The target is the heat shock protein Hsp20 from Lewinellaceae.

Target sequence: MRHHKHRGEGRHHRGPGRRHRGHGRPPHGPRRPKHNVPVNILETETGFEARVFCIGFTKENVKINIVDDMLYISGTRTPVDEYPDFLLQEYPIKSFERWFQLSEKVDQQAVTAAFEDGVLVITAPKVAGAVRPEREITIE

Starting nanobody binder (both chains are numbered sequentially): QVQLVESGGGLVQAEGSLRLSCLVSGDVSDRYIMGWYRQAPGKQREFVARITFLDSTKYADSVRGRFTISKDNSKKTLYLQMGSLQPEDTAVYYCRLFQGGDYWGQGTQVTVSS

Modelled complex:
Amino acid sequence: MRHHKHRGEGRHHRGPGRRHRGHGRPPHGPRRPKHNVPVNILETETGFEARVFCIGFTKENVKINIVDDMLYISGTRTPVDEYPDFLLQEYPIKSFERWFQLSEKVDQQAVTAAFEDGVLVITAPKVAGAVRPEREITIE
Amino acid sequence: QVQLVESGGGLVQAEGSLRLSCLVSGDVSDRYIMGWYRQAPGKQREFVARITFLDSTKYADSVRGRFTISKDNSKKTLYLQMGSLQPEDTAVYYCRLFQGGDYWGQGTQVTVSS
């Protein structure tokens, strides 16, 4: 859902906090729809890496598409009437989808993915001019 | 092989409504994204709305609240209900299916007069 930004009104003040605001976090962390799996994304010197934590899915049941410079990741699971009567269920057995905007630095033709141990690892290399210089690391 | 055929375009007065349809034939995947795009004369084709196989939708800011995308799987048809139409909505509207391959219809003209 897109909410609109209506902060504008002229007013007056202020002069926002300039200092750290240790008070700022809500009592619960950022929310995502309950059927969507968690994702970690990092930037490396040569590209970007996304880790999609989708335990319970198979490689055949996940799909990655690039649409209008967006990365679309989806996984399918058929809801069934016959799955166990859980005493506690914190992980839903449902399909998921996630959308991420791709940076202009990404070489979209070079995006690859691997599925390992319930984690979908997506590698999105940068175009040639965006790669930072390397340095040799001494192994000790 | 997939084919997309749009229909429902035409001439309408400002503040009017139209419903576009896109009939999809051929081998459609279980996991797809369908959408509507439009191109006004002299402008780049732009995104209007999309819907996924999980029924999640997204709209361009310029049409949110006025247009509604929907689908009927039994009829293999994608719809765009367009309300409160304005002259700037005048364009050729294209249906798109993305399922590993990228398929486009030939477009249907929508003209909104003042």

Every structure and every effect on binding described here comes from computation, not experiment.

## Candidate 1: positions 33 and 96

How would binding shift if the binder took on I to V at position 33 and R to Q at position 96?

Prediction: It would probably weaken sharply.

In the parent sequence (the best design so far), I33 in CDR1 rests against target Y72 and W99, while R96 in CDR3 forms a salt bridge with target D68. Valine is shorter and glutamine uncharged, so both contacts may suffer. The candidate cannot be placed reliably and is dropped.

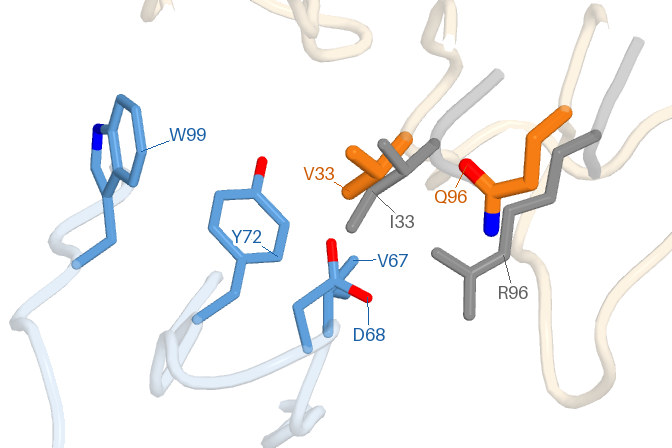
I to V at 33 and R to Q at 96, with old side chains gray, new ones orange and target V67, D68, Y72 and W99 blue. Each close-up shows one of several predicted models, with close polar atoms joined by dashes; only those that persist from model to model count as bonds in the text.

## Candidate 2: positions 31 and 54

Do R to I at position 31 and L to K at position 54 improve binding?

Prediction: No, they make it much worse.

Binder R31 hydrogen-bonds to the target backbone at E60 and N61, which isoleucine's side chain cannot do. L54, in CDR2, lies against target S95, F96 and E97, where lysine may be too polar despite the nearby acid. No dependable pose emerges, and the parent stays.

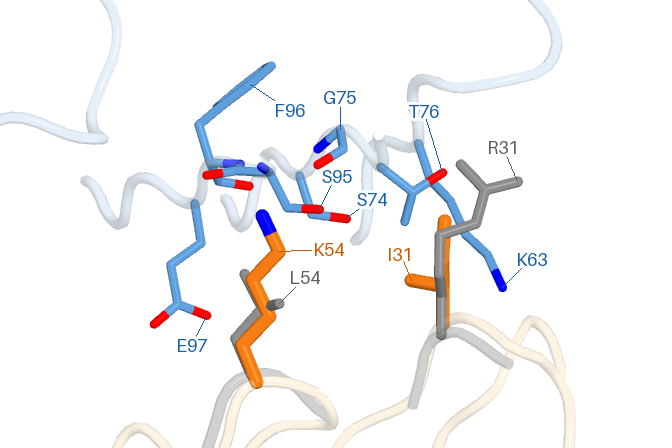
R to I at 31 and L to K at 54, laid onto the parent's pose near target K63, T76, F96 and E97.

## Candidate 3: positions 54 and 98

Would L to Y at position 54 and F to G at position 98 tighten or loosen the grip on the target?

Prediction: Loosen it considerably.

Glycine removes the CDR3 ring that covers target V67, and tyrosine may crowd leucine's spot beside target F96. With the pose uncertain, either could be responsible. Neither is kept.

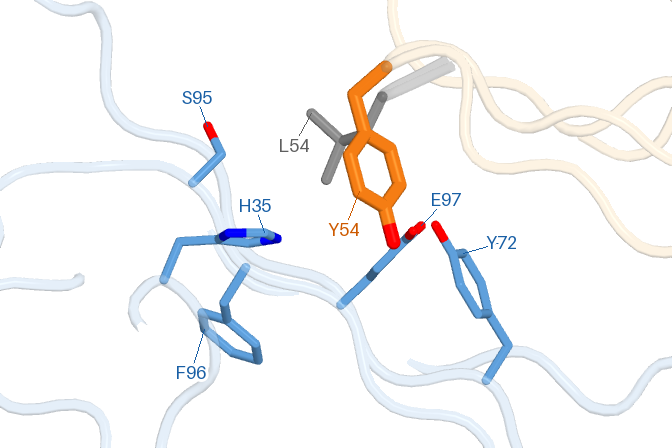
L to Y at 54, laid onto the parent's pose near target S95, F96 and E97.

## Candidate 4: positions 53 and 54

Do F to I at position 53 and L to F at position 54 strengthen the binder's hold?

Prediction: No, binding gets weaker.

Binder F53 leans on target S74 and T76. The edits shift the aromatic ring one place along CDR2, keeping both positions hydrophobic, so shape may matter here. The model finds no trustworthy placement, and the parent stands.

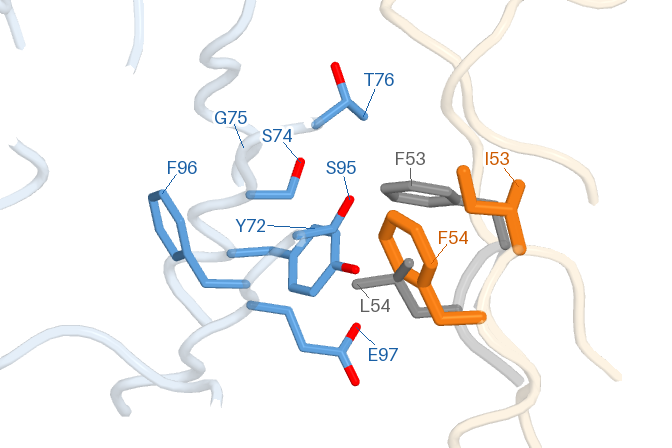
F to I at 53 and L to F at 54, laid onto the parent's pose near target S74, T76 and F96.

## Candidate 5: positions 53 and 54 again

What follows for binding from F to P at position 53 and L to F at position 54?

Prediction: Decline. The expected loss is large.

This differs from candidate 4 only at position 53, so proline fares worse than isoleucine there. It may cover less of target S74 and T76 or distort the loop. The pose is again unresolved, and the edits are discarded.

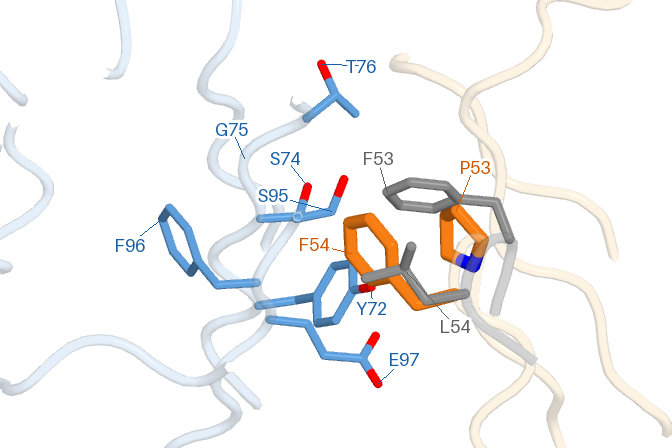
F to P at 53 and L to F at 54, laid onto the parent's pose near target S74, T76 and F96.

## Candidate 6: positions 31 and 33

How would binding shift with R to W at position 31 and I to V at position 33?

Prediction: It would likely weaken a great deal.

Tryptophan puts a broad, rigid ring where flexible arginine fits among target N61, K63 and T76, while valine has less reach toward target Y72 and W99. Poor fit is plausible, though no reliable pose confirms it. The parent remains.

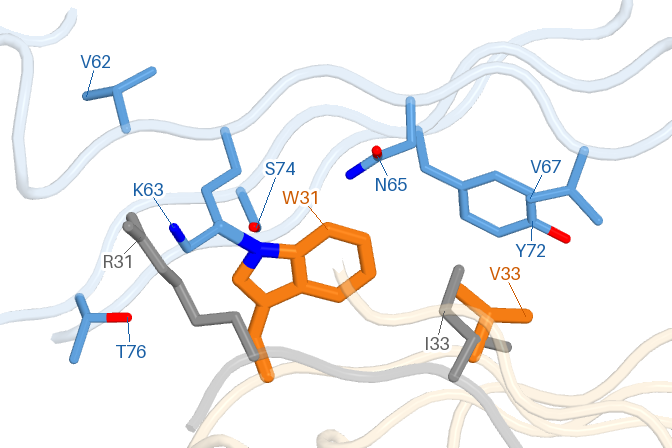
R to W at 31 and I to V at 33, near target K63, Y72 and T76.

## Candidate 7: positions 50, 98 and 102

Do R to W at position 50, F to W at position 98 and D to E at position 102 improve binding?

Prediction: Yes.

Binder position 50, in CDR2, moves from target W99 to M70, a nonpolar partner suited to tryptophan. W98 leaves target V67 for N65 and E134, hydrogen-bonding to the latter. These contacts may outweigh repulsion from E102, which sits near target E134 where D102 had no lasting partner. All three edits enter the parent sequence.

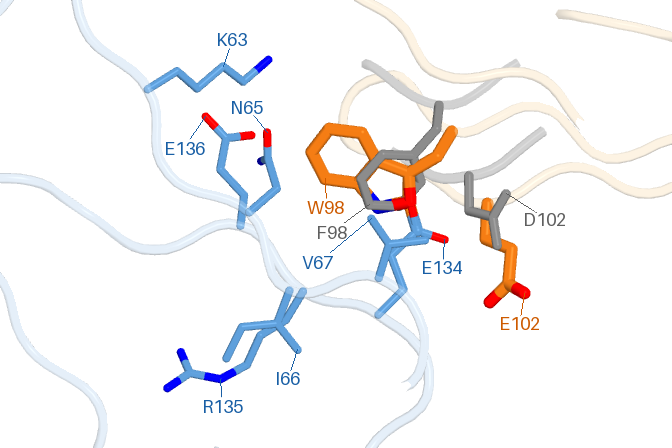
F to W at 98 and D to E at 102, near target N65, V67 and E134.

## Candidate 8: positions 96 and 101

Would R to K at position 96 and G to V at position 101 tighten or loosen the grip?

Prediction: Loosen it.

In the new parent, R96 forms salt bridges with target D68 and E134. Lysine keeps only D68, perhaps because its compact charged tip spans less than arginine's. V101 also loses glycine's faint contact with target E134. Both edits are dropped.

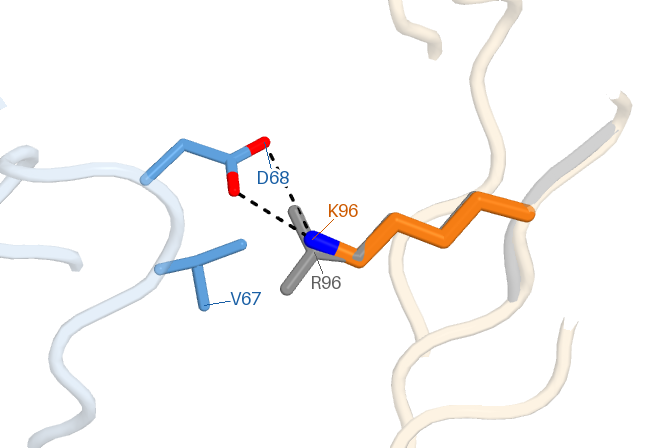
R to K at 96 near target V67 and D68, with the old binder laid onto the new pose.

## Candidate 9: positions 53 and 56

Do F to L at position 53 and S to G at position 56 strengthen the binder's hold?

Prediction: No, binding gets far weaker.

Binder S56 hydrogen-bonds to target E97 and touches W99. Glycine removes that hydroxyl and may loosen CDR2, while leucine gives up the ring against target S74 and T76. The candidate has no credible placement and is set aside.

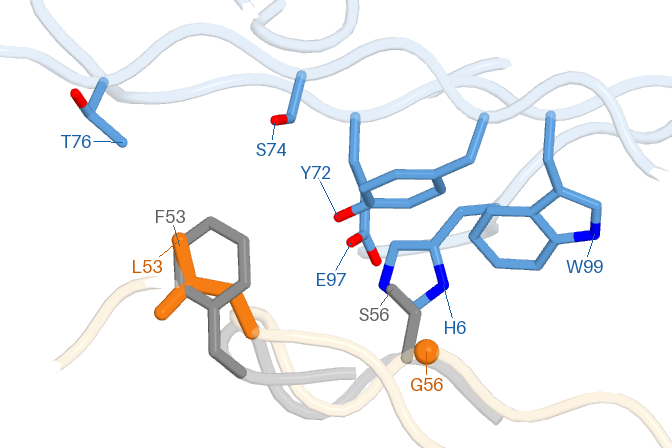
F to L at 53 and S to G at 56, near target S74, T76, E97 and W99.

## Candidate 10: positions 31, 53 and 54

What follows for binding from R to K at position 31, F to L at position 53 and L to F at position 54?

Prediction: Decline.

K31 only grazes target T76, losing arginine's hydrogen bond to the N61 backbone. L53 trades target S74 and T76 for Y72, while F54 keeps leucine's partners, S95 and E97. Thinner coverage around T76 may explain the result, and the parent is unchanged.

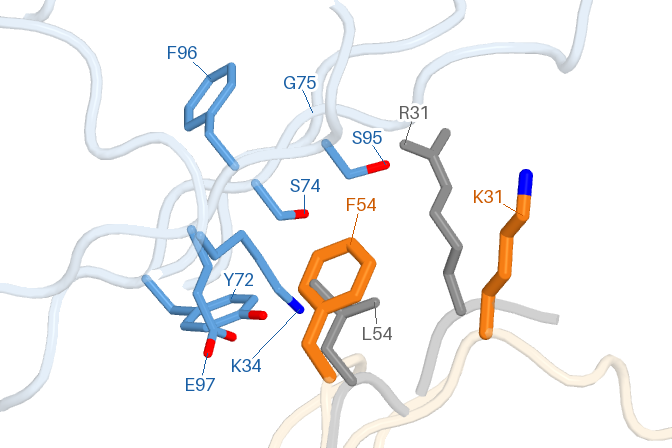
R to K at 31 and L to F at 54, near target S74, S95 and E97.

## Candidate 11: positions 54 and 96

How would binding shift with L to S at position 54 and R to S at position 96?

Prediction: It would probably weaken severely.

Small, neutral serine can replace neither leucine's bulk against target S95 and E97 nor arginine's charge beside target D68 and E134. Those losses could explain why the pose becomes uncertain. Neither edit carries forward.

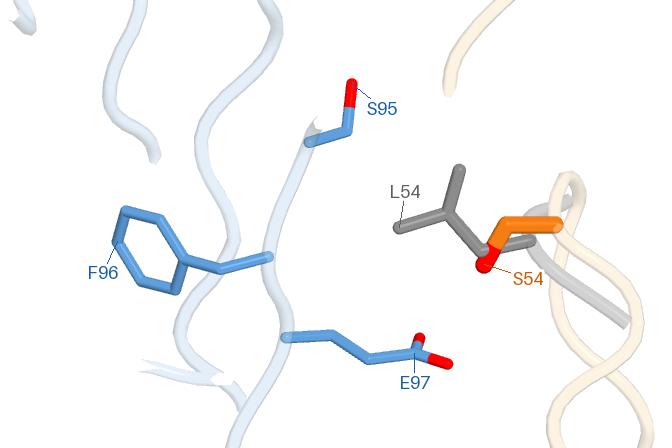
L to S at 54, laid onto the parent's pose near target S95, F96 and E97.

## Candidate 12: positions 50 and 102

Do W to L at position 50 and E to Y at position 102 improve binding?

Prediction: No, they are roughly neutral.

L50 meets target W99 instead of M70, so leucine also finds a hydrophobic partner. Y102 removes the like-charge pairing with target E134 but makes no lasting contact, and binder W98 loses target N65. Gains and losses may cancel, and the parent is retained.

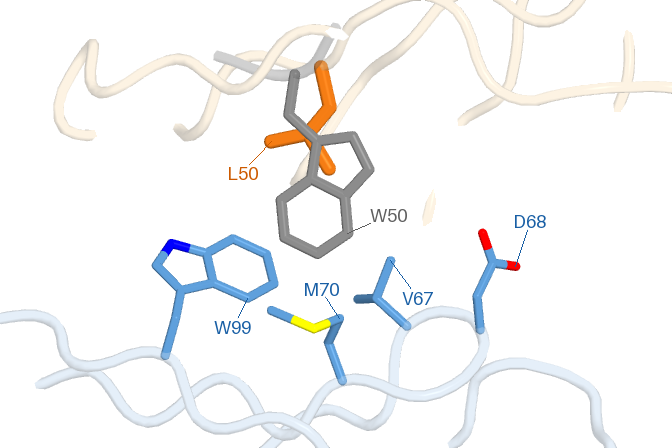
W to L at 50, near target M70 and W99.

## Candidate 13: positions 31 and 98

Would R to L at position 31 and W to Q at position 98 tighten or loosen the grip?

Prediction: Tighten it.

L31 has no steady partner, but it removes a positive charge beside target K63. Q98 gives up target E134, hydrogen-bonds to N65 and touches V67. The binder shifts, letting its Y32 meet target K63 and Y72 and hydrogen-bond to S74. The gain may come from this repositioning as a whole. Both edits join the parent.

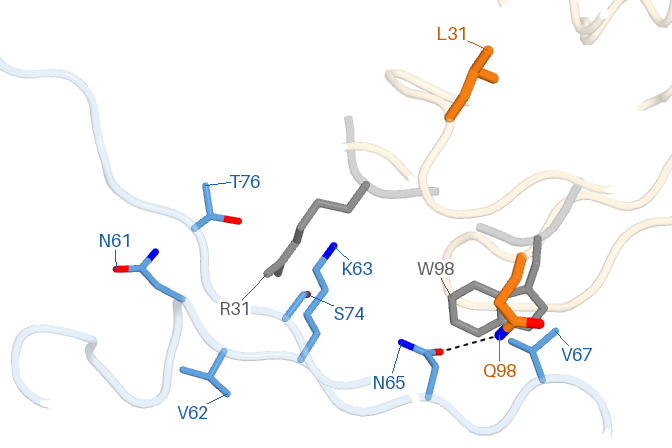
R to L at 31 and W to Q at 98, near target K63, N65 and V67.

## Candidate 14: positions 50 and 98

Do W to D at position 50 and Q to M at position 98 strengthen the binder's hold?

Prediction: No, binding gets much weaker.

Binder W50 now rests on target W99, an aromatic surface probably ill suited to aspartate's charge. Methionine cannot reproduce glutamine's hydrogen bond to target N65. The model cannot settle on a pose, and the parent stays.

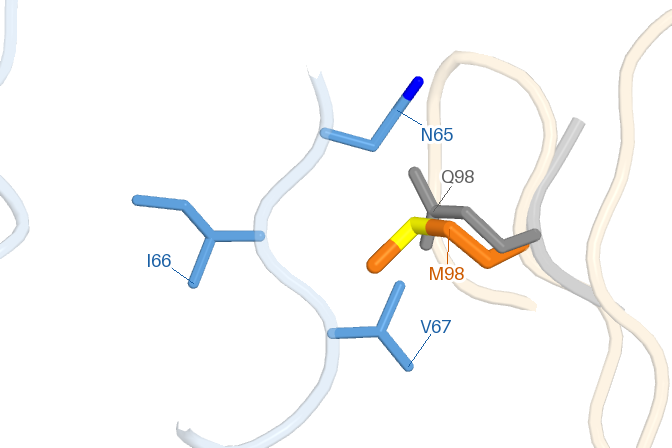
Q to M at 98, laid onto the parent's pose near target N65 and V67.

## Candidate 15: positions 31 and 99

What follows for binding from L to H at position 31 and Q to L at position 99?

Prediction: Improvement.

Where leucine was idle, H31 nestles against target K63, S74, G75 and T76 and hydrogen-bonds to S74. A compact, polar, mostly neutral ring seems to suit this patch. L99 loses glutamine's glancing contact with target K63. The pose shifts: binder Y32 disengages, D30 and F53 reach target T76, and I33 reaches V67. Both edits carry forward, though neither is tested alone.

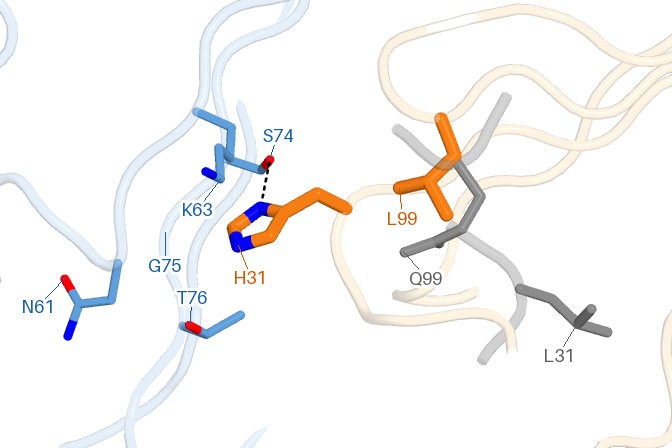
L to H at 31 and Q to L at 99 near target K63, S74 and T76, with the old binder laid onto the new pose.

## Candidate 16: positions 30, 33 and 55

How would binding shift with D to G at position 30, I to R at position 33 and D to V at position 55?

Prediction: It would likely weaken substantially.

Arginine brings a long, charged chain to the hydrophobic site between target V67 and Y72, a plausible mismatch. Glycine removes the side chain beside target T76, and valine removes an acid that skims target K34. No convincing pose results, and the edits are dropped.

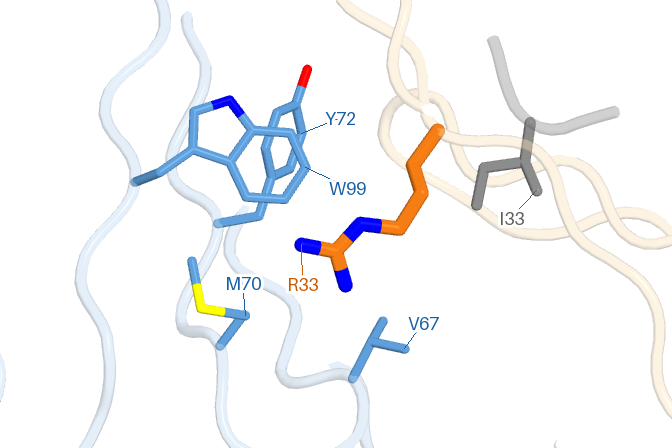
I to R at 33, near target V67, M70, Y72 and W99.

## Candidate 17: positions 33 and 54

Do I to V at position 33 and L to V at position 54 improve binding?

Prediction: No, they make it worse.

V33 keeps target V67 and Y72. V54 retains only target E97, losing S95, F96 and a backbone hydrogen bond to K34. That points toward valine being too short at 54, although position 33 may contribute. The parent stands.

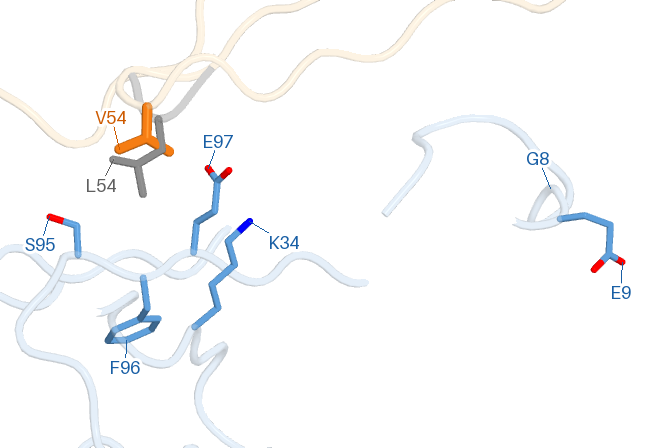
L to V at 54, near target K34, S95, F96 and E97.

## Candidate 18: positions 31 and 99 again

Would H to P at position 31 and L to Y at position 99 tighten or loosen the grip?

Prediction: Loosen it.

P31 still touches target K63 and T76 but loses G75 and S74, including the hydrogen bond. Binder D30 and I33 also lose target T76 and V67, respectively, suggesting that proline disturbs CDR1. Y99, like leucine, has no steady partner. Neither edit is kept.

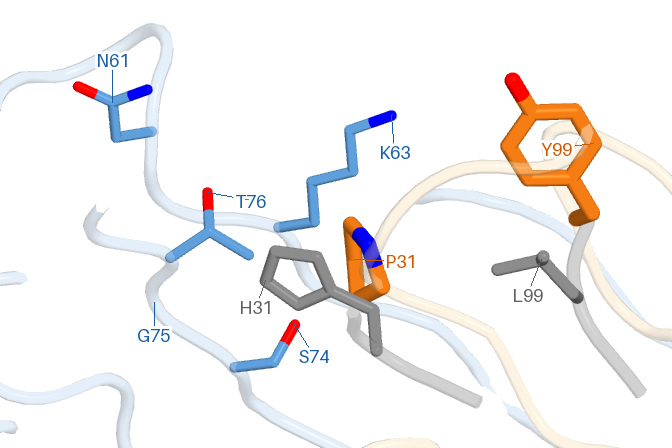
H to P at 31 and L to Y at 99, near target K63, S74, G75 and T76.

## What the target wants

Candidate 15 is the best design overall, with a confidently modelled interface and far better predicted binding than the start. It carries H31, W50, Q98, L99 and E102.

Final sequence: QVQLVESGGGLVQAEGSLRLSCLVSGDVSDHYIMGWYRQAPGKQREFVAWITFLDSTKYADSVRGRFTISKDNSKKTLYLQMGSLQPEDTAVYYCRLQLGGEYWGQGTQVTVSS

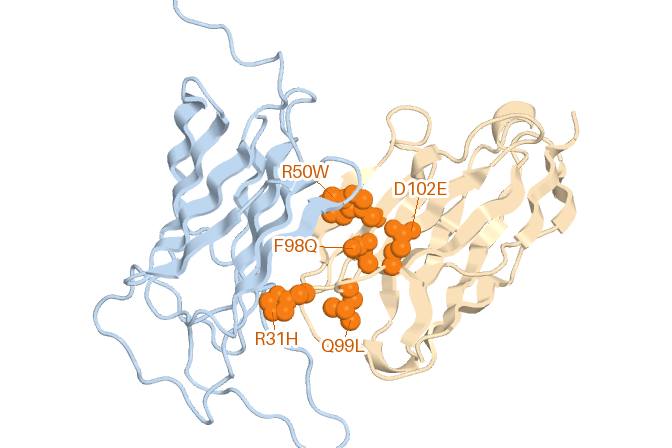
The final complex, with the target pale blue, the binder pale orange and side chains that differ from the start as orange spheres.

Because the edits came in groups, preferences at single positions are inferences. In CDR1, the predictions favor histidine at 31, hydrogen-bonding to target S74, and isoleucine at 33 against target V67 and Y72.

In CDR2, they favor a hydrophobic residue at 50 by target W99, phenylalanine at 53 across Y72, S74 and T76, and leucine at 54 along S95 to E97. The hydroxyls of binder T52 and S56 hydrogen-bond to target E97.

Target D68 is held by a salt bridge from binder R96 and a hydrogen bond from framework Y37. Glutamine at 98 sits against target V67, while positions 99 and 102 show no steady contact in the final model.

The predictions argue against placing charges at the hydrophobic sites 33, 50 and 54, putting proline at 31 or 53, or trimming contact residues to glycine. Even conservative replacements of I33, F53, L54 and R96 appear only in candidates with weaker predicted binding.